User: An aspartate next to a phenylalanine marks this site on a Cof-like hydrolase from Collinsella. How does my 74-residue minibinder sit against it?

Target: MDTIFSHIKAVFCDIDGTLLTSQHTVSPRTVAAIRALRERGVLFGLCTGRDAHATEAMYKLWGIEGLVDVMVGCGGAEVIDRAHDINELSYPLPGETIARICKHMADLPATPVCPRDGVFYVPESNACVEHLSRVDGVPYQVVDFAEFLREPQPKVMFTMAPEVMPRVIERASTFADDTVKAAALQTTQRLYEFMDPRVSKTRGLVRVAELNDMELQNICVFGDADNDTCMVADAGVGVAMANGSDATRAAADFVTASNDKDGIAIFIEEHLL

Starting binder: MSDLERVKQILADMFGPAILREAGFFRRAEIDGDHVTVFWYRPKNNPYYPLILKWLRFALRRRGQELELIEVPP

Co-folded model of the target and the binder:
Amino acid sequence: MDTIFSHIKAVFCDIDGTLLTSQHTVSPRTVAAIRALRERGVLFGLCTGRDAHATEAMYKLWGIEGLVDVMVGCGGAEVIDRAHDINELSYPLPGETIARICKHMADLPATPVCPRDGVFYVPESNACVEHLSRVDGVPYQVVDFAEFLREPQPKVMFTMAPEVMPRVIERASTFADDTVKAAALQTTQRLYEFMDPRVSKTRGLVRVAELNDMELQNICVFGDADNDTCMVADAGVGVAMANGSDATRAAADFVTASNDKDGIAIFIEEHLL
Amino acid sequence: MSDLERVKQILADMFGPAILREAGFFRRAEIDGDHVTVFWYRPKNNPYYPLILKWLRFALRRRGQELELIEVPP
């Protein structure tokens, strides 16, 4: 189609609250829209906070197996591009940095979790870890963190009962780190995360663009949450879901219907096909 | 070729010629080395104008040029 969007060569979606409905499914209309895009030679990818292996494990259930050309995982730290034989992790936190963060947080009822390769590595099992594992569909494994943290890890998360979160935020804000480069943010009511400040969804998309001989202006993205604001602002076309945060909607070039009302499919059908 | 025509060609070369159907809100342009000034007006019925301005800035940056936008009356 000869439209003003003819330069778009790739489309990326966040998963939770964007690609997935509130029932944790991908609608058949959305799947059909993605197939139609790919038939025109447009790459389809995911850009998610989830680690790449955990995400790939869900493709069959979501009905998108065979449709995902490139994946940006771990909030921008992971890039999977099978056509170019790429499986990269960039900017991991040194294990020593994670150990310092864990020590700083240690007297709070919040449990550290290191996600890697589709597993949650934890120093202990408890109700919060069980809950996180069940909700995300990711198995956990108890390991000795003294040994485990001899190696760098993508990030460290803390899981807790929601009423603990204000104490976690306050404690995290006092972590002195002119020698420790970590950005920190709350990602759910029960999850607070630390990662290298260079990690962002935009950074992951820049890497994908490099690998595929394109630029950010050739990319259309869909997002909803505050961790999508950067990519929605920075991509050639940024699309916010109607259920998205104020910040992400304000940063977007367009606002489409919600994740429960086929917003991705509607935008694709109206503008990209 | 006028400076306005050159600016429109830069957009079309990077983003495809269909963009020119939506780029009628540019009044004039002045290219002075690495500094490009575009005089534009806010169209009443073109929802794409902010996106096209965003794309123009990107295209010029790739050429080592900085965009100054001056809104003018229609």

Expert: All structures and binding effects here are computed, and would take experiments to confirm. The binder's third helix supplies most of the interface. Its Tyr48, Leu51 and Trp55 cover a patch formed by target Ile4, Phe5 and Phe254. Binder Lys54 forms a salt bridge with that aspartate, Asp253, and hydrogen bonds to the backbone of target Ala233 and Ala235.

User: Are glutamine in place of Glu22 and phenylalanine in place of Lys54 likely to make the binder stickier?

Expert: No, likely far less sticky, so the start remains the running best. Binder Glu22 originally rests against target Ile4, but the variant cannot be placed reliably, leaving its contacts unknown. Phenylalanine cannot supply lysine's salt bridge or hydrogen bonds, a plausible cause.

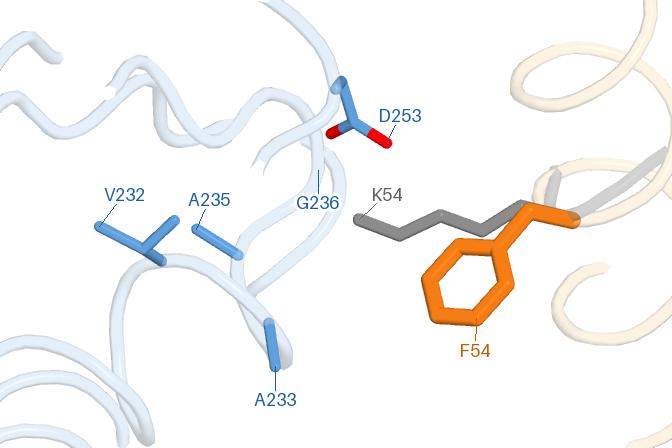
Phenylalanine in place of Lys54, laid onto the earlier pose, with the old side chain gray, the new one orange, and target residues including Ala233, Ala235 and Asp253 blue. Here and below, any dashes link polar atoms that lie close in one sampled model; the description keeps to bonds found in a majority of the models.

User: True or false: leucine in place of Tyr48 and phenylalanine in place of Arg62 make the binder weaker.

Expert: False; predicted binding barely shifts, and neither swap is kept. Leucine still touches target Phe254 but loses the tyrosine's reach to Ile4 and Phe5. Binder Phe62 lies against target Glu215 as arginine does, while binder Phe58 gains contact with target Ala235 and Gly236, perhaps compensating.

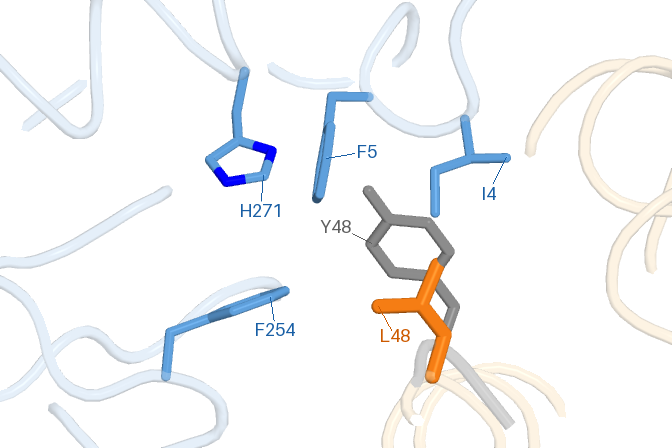
Leucine in place of Tyr48, with target Ile4, Phe5, Phe254 and His271.

User: My colleague thinks the variant with leucine in place of Ile19 and aspartate in place of Lys54 binds more poorly than the running best. Is that so?

Expert: Yes, it is predicted to bind far more poorly, and is dropped. Binder Ile19 only grazes target Ile4 beforehand, and no dependable bound arrangement emerges afterward. Aspartate at 54 would face target Asp253, probably turning attraction into repulsion.

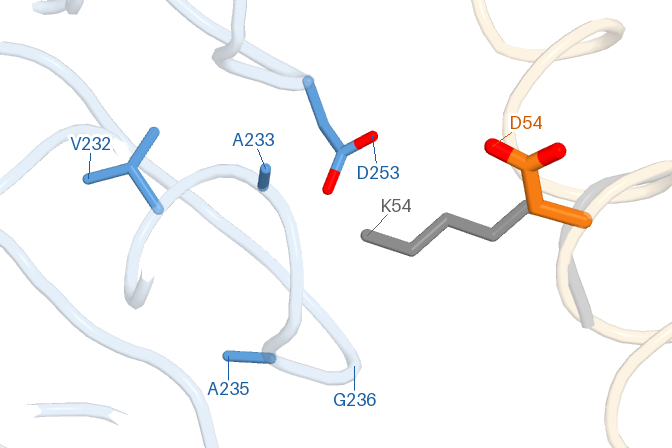
Aspartate in place of Lys54, laid onto the earlier pose beside target Ala233, Ala235 and Asp253.

User: Claim: the variant with lysine in place of Arg42 and valine in place of Leu51 binds about as well as the running best. True or false?

Expert: False; it is predicted to bind better and becomes the running best. Binder position 42, in a loop, has no lasting target contact with either residue. Valine keeps leucine's contacts with target Asp253 and Phe254 but gives up Phe5. A smaller side chain may let the helix settle more comfortably, though the contacts do not explain the gain or say which swap earns it.

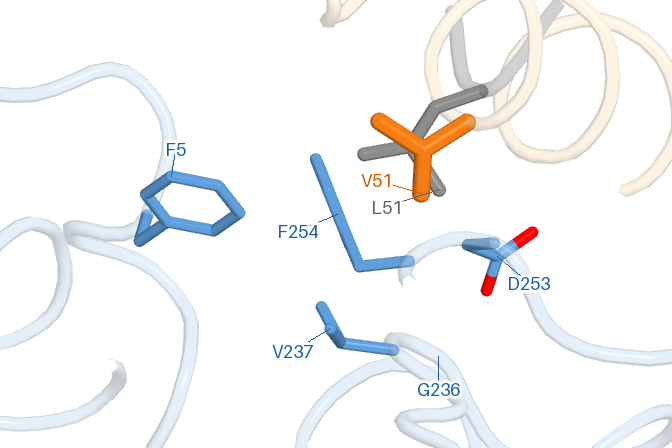
Valine in place of Leu51, with target Phe5, Asp253 and Phe254.

User: Is the variant with tyrosine in place of Ala18 and leucine in place of Phe58 worse at binding than the running best?

Expert: No, it is modelled as equivalent, and is not kept. Tyrosine, on the binder's second helix, adds a hydrogen bond to alanine's contact with target Asp2 and also reaches Thr3. Leucine mostly loses the phenylalanine's contact with target Gln217, which binder Met14 and Arg62 now engage. Binder Arg21 loses its hydrogen bond to the target Asp2 backbone. These gains and losses may cancel.

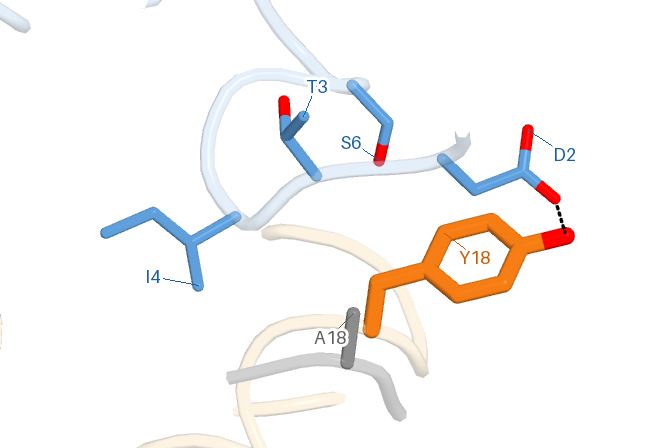
Tyrosine in place of Ala18, with target Asp2, Thr3 and Ile4.

User: Are valine in place of Ile19 and lysine in place of Pro50 expected to increase the binder's affinity?

Expert: Yes, an increase is expected, making this the running best. Binder position 19 only brushes target Ile4 either way. Pro50, on the binder's third helix, scarcely meets target Asp253, whereas lysine hydrogen bonds to the backbone of target Ala252. Binder Val51 also gains contact with target Val237. The new bond, a positive charge near the aspartate, or removing proline from a helix could each help, but neither swap is tested alone.

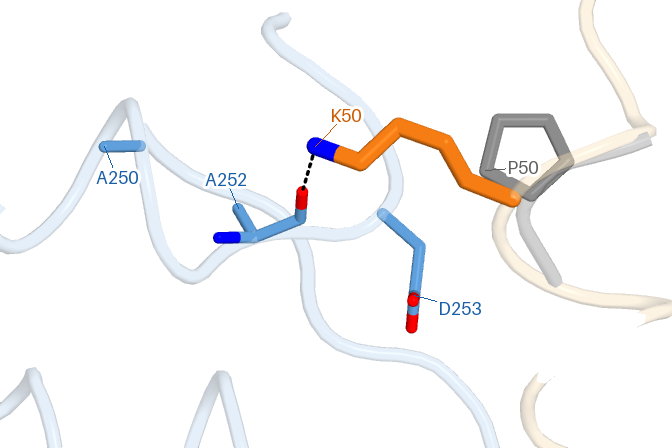
Lysine in place of Pro50, with target Ala250, Ala252 and Asp253.

User: Are isoleucine in place of Thr37 and tyrosine in place of Phe39 likely to make the binder stickier?

Expert: No, binding is predicted to be about unchanged, and the running best stands. Both positions lie on the binder's second strand, without steady target contact before or after.

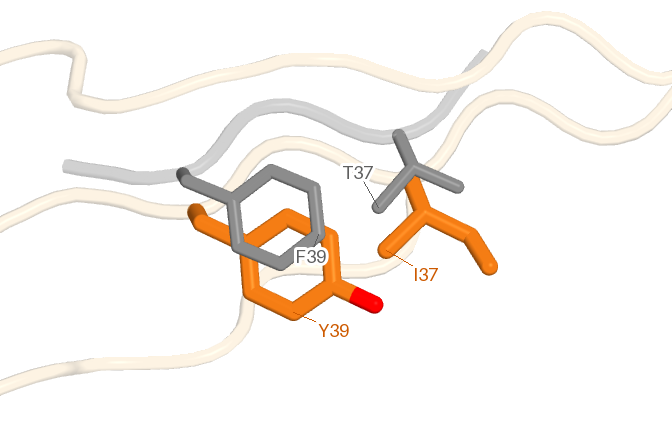
Isoleucine in place of Thr37 and tyrosine in place of Phe39, with no target residue near enough to draw.

User: True or false: methionine in place of Lys54 and tyrosine in place of Phe58 make the binder weaker.

Expert: True, it is predicted to become far weaker, so both swaps are discarded. Methionine only skims target Ala235, Gly236 and Asp253, without lysine's salt bridge or hydrogen bonds. Binder Lys50 loses its backbone bond too, and binder Phe15 and Val51 lose contact with target Gln217 and Val237, respectively. Tyrosine stays against Gln217 and adds a hydrogen bond to target Glu215. Since methionine is roughly lysine's size, the missing charged tip is the likelier cause.

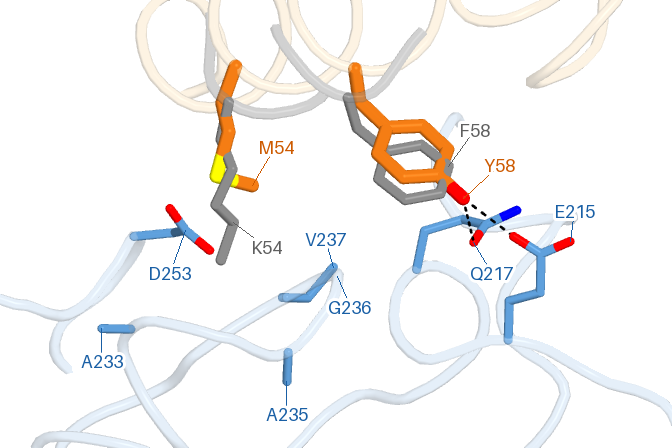
Methionine in place of Lys54 and tyrosine in place of Phe58, with target Glu215, Gln217, Ala235 and Asp253.

User: Does the variant with histidine in place of Glu22 and glycine in place of Asn45 bind more poorly, as my colleague thinks?

Expert: No, computed binding is comparable, and the running best stays. At binder position 22, glutamate and histidine alike only graze target Ile4, and loop position 45 holds no lasting contact either way.

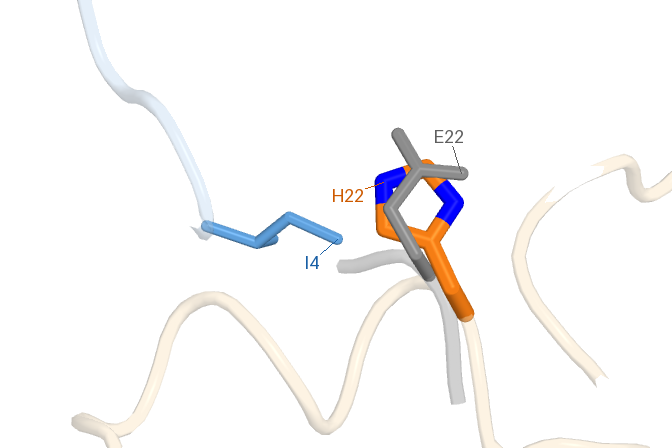
Histidine in place of Glu22, with target Ile4.

User: Claim: the variant with leucine in place of Phe26 and glycine in place of Asn45 roughly equals the running best. True or false?

Expert: True, they are predicted to bind about equally, and neither swap carries forward. Neither binder loop position engages the target steadily, before or after. Binder Val51 loses its contact with target Val237 at no evident cost.

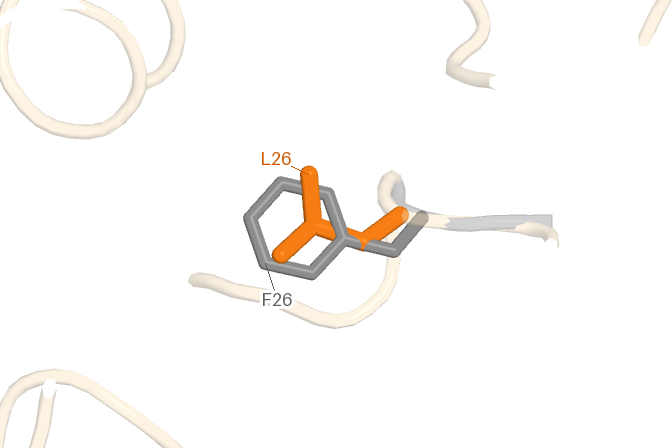
Leucine in place of Phe26, with no target residue close enough to show.

User: Is the variant with arginine in place of Lys50 and alanine in place of Val51 worse than the running best?

Expert: No, its predicted binding is equivalent, and it is not adopted. Arginine keeps the backbone hydrogen bond to target Ala252, adds one to Ala250 and leans on Asp253. Alanine still meets target Asp253 and Phe254 but loses Val237, which binder Trp55 picks up. Both positions appear to keep their main roles.

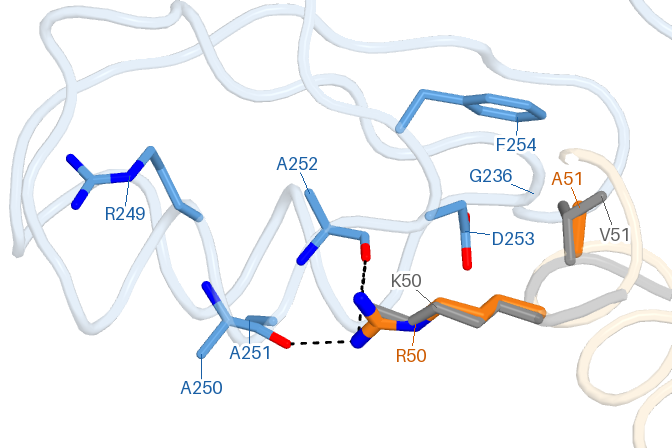
Arginine in place of Lys50 and alanine in place of Val51, with target Ala250, Ala252, Asp253 and Phe254.

User: Are lysine in place of Arg21 and phenylalanine in place of Lys54 expected to increase the binder's affinity?

Expert: No; a large decrease is expected, and the running best holds. Without a trustworthy model of this complex, it is unclear whether lysine inherits Arg21's bond to the target Asp2 backbone. The stronger suspect is again an uncharged ring at binder position 54, facing backbone oxygens and an aspartate.

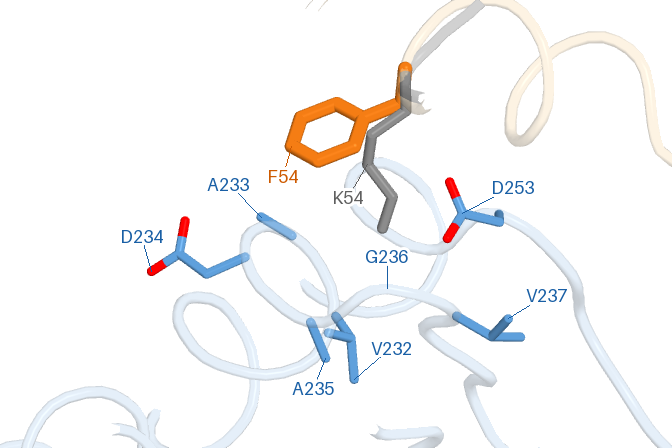
Phenylalanine in place of Lys54, laid onto the earlier pose near target Ala233, Ala235 and Asp253.

User: Are isoleucine in place of Pro47 and tyrosine in place of Lys54 likely to make the binder stickier?

Expert: No, it is predicted to be far less sticky, and is set aside. Pro47, in a binder loop, hardly touches target Phe254, and the variant's placement is too uncertain to give new contacts. Tyrosine can donate a hydrogen bond, but its bulky, neutral ring probably cannot stand in for lysine.

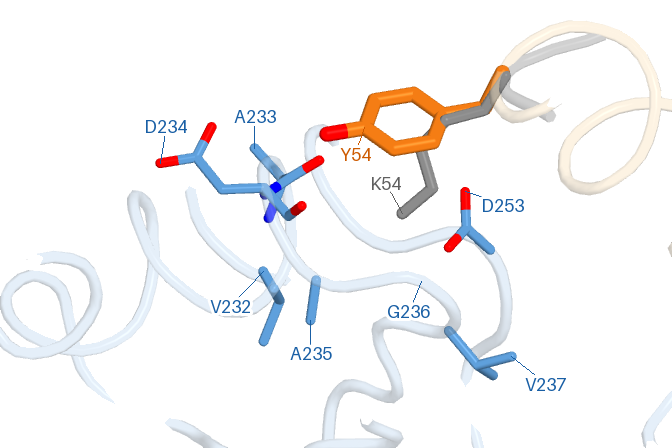
Tyrosine in place of Lys54, laid onto the earlier pose alongside target Ala233, Ala235 and Asp253.

User: True or false: tyrosine in place of Phe39 and arginine in place of Lys50 make the binder weaker.

Expert: False; modelled binding hardly moves, and the running best remains. Binder position 39 still lacks steady contact. Arginine bonds to the backbone of target Ala250 as well as lysine's partner Ala252, while binder Val51 loses target Val237. The extra hydrogen bond brings no evident net gain.

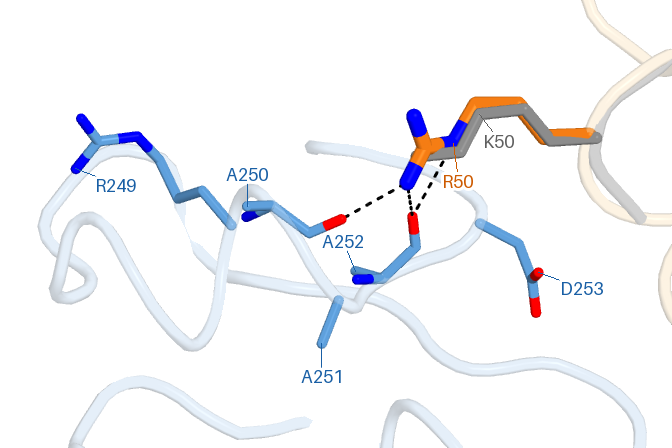
Arginine in place of Lys50, with target Ala250, Ala252 and Asp253.

User: My colleague expects poorer binding with histidine in place of Arg21 and arginine in place of Phe58. What is your view?

Expert: Predicted binding is comparable, and neither swap is kept. Histidine loses the bond to the target Asp2 backbone. Arginine at 58 trades contact with target Gln217 for hydrogen bonds to the backbone of Ala233, Asp234 and Ala235, and binder Lys54 adds one to target Gly236. These changes may offset each other.

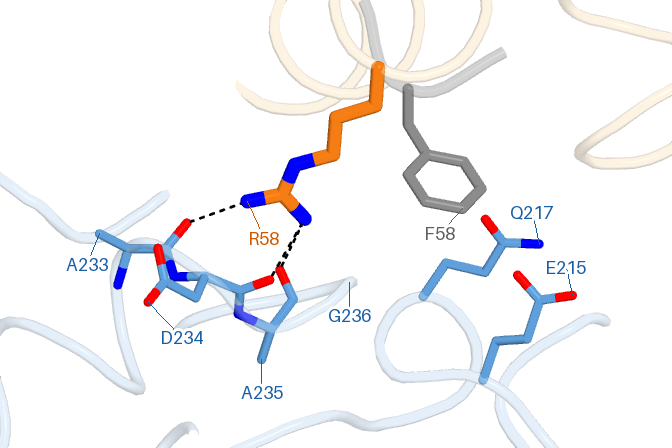
Arginine in place of Phe58, with target Gln217, Ala233, Asp234 and Ala235.

User: Which design is best overall?

Expert: The one with valine in place of Ile19, lysine in place of Arg42, lysine in place of Pro50 and valine in place of Leu51. It is predicted to bind better than the start, with a confidently modelled interface.

Final binder: MSDLERVKQILADMFGPAVLREAGFFRRAEIDGDHVTVFWYKPKNNPYYKVILKWLRFALRRRGQELELIEVPP

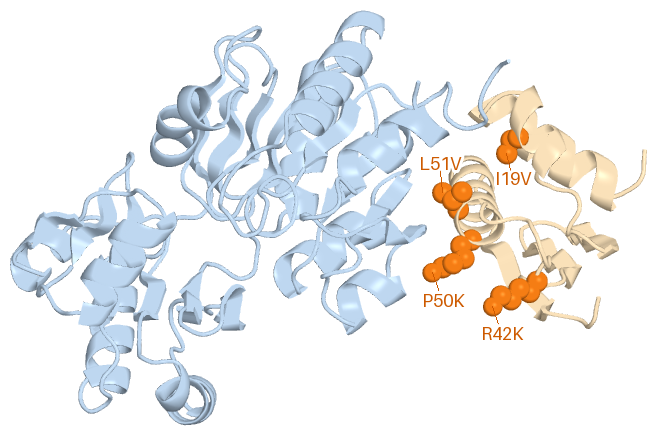
The final complex, with the target pale blue, the binder pale orange and side chains differing from the start as orange spheres.

User: What does this target want from a binder?

Expert: The predictions chiefly favor lysine at binder position 54, pairing with target Asp253 and bonding to the Ala233 and Ala235 backbone. Nearby, they favor lysine or arginine at 50, reaching target Ala252, and a small nonpolar residue at 51, against target Phe254.

Binder Tyr48 and Trp55 cover the hydrophobic patch around target Ile4 and Phe5, and binder Phe15 meets target His7 and Gln217, although positions 15 and 55 go untested. Binder positions 18, 21, 48, 58 and 62 tolerate the alternatives tried without improving.

The swaps to avoid put aromatic, nonpolar or acidic residues at 54. Each comes paired with another swap, but every variant lacking that lysine is predicted to bind far worse.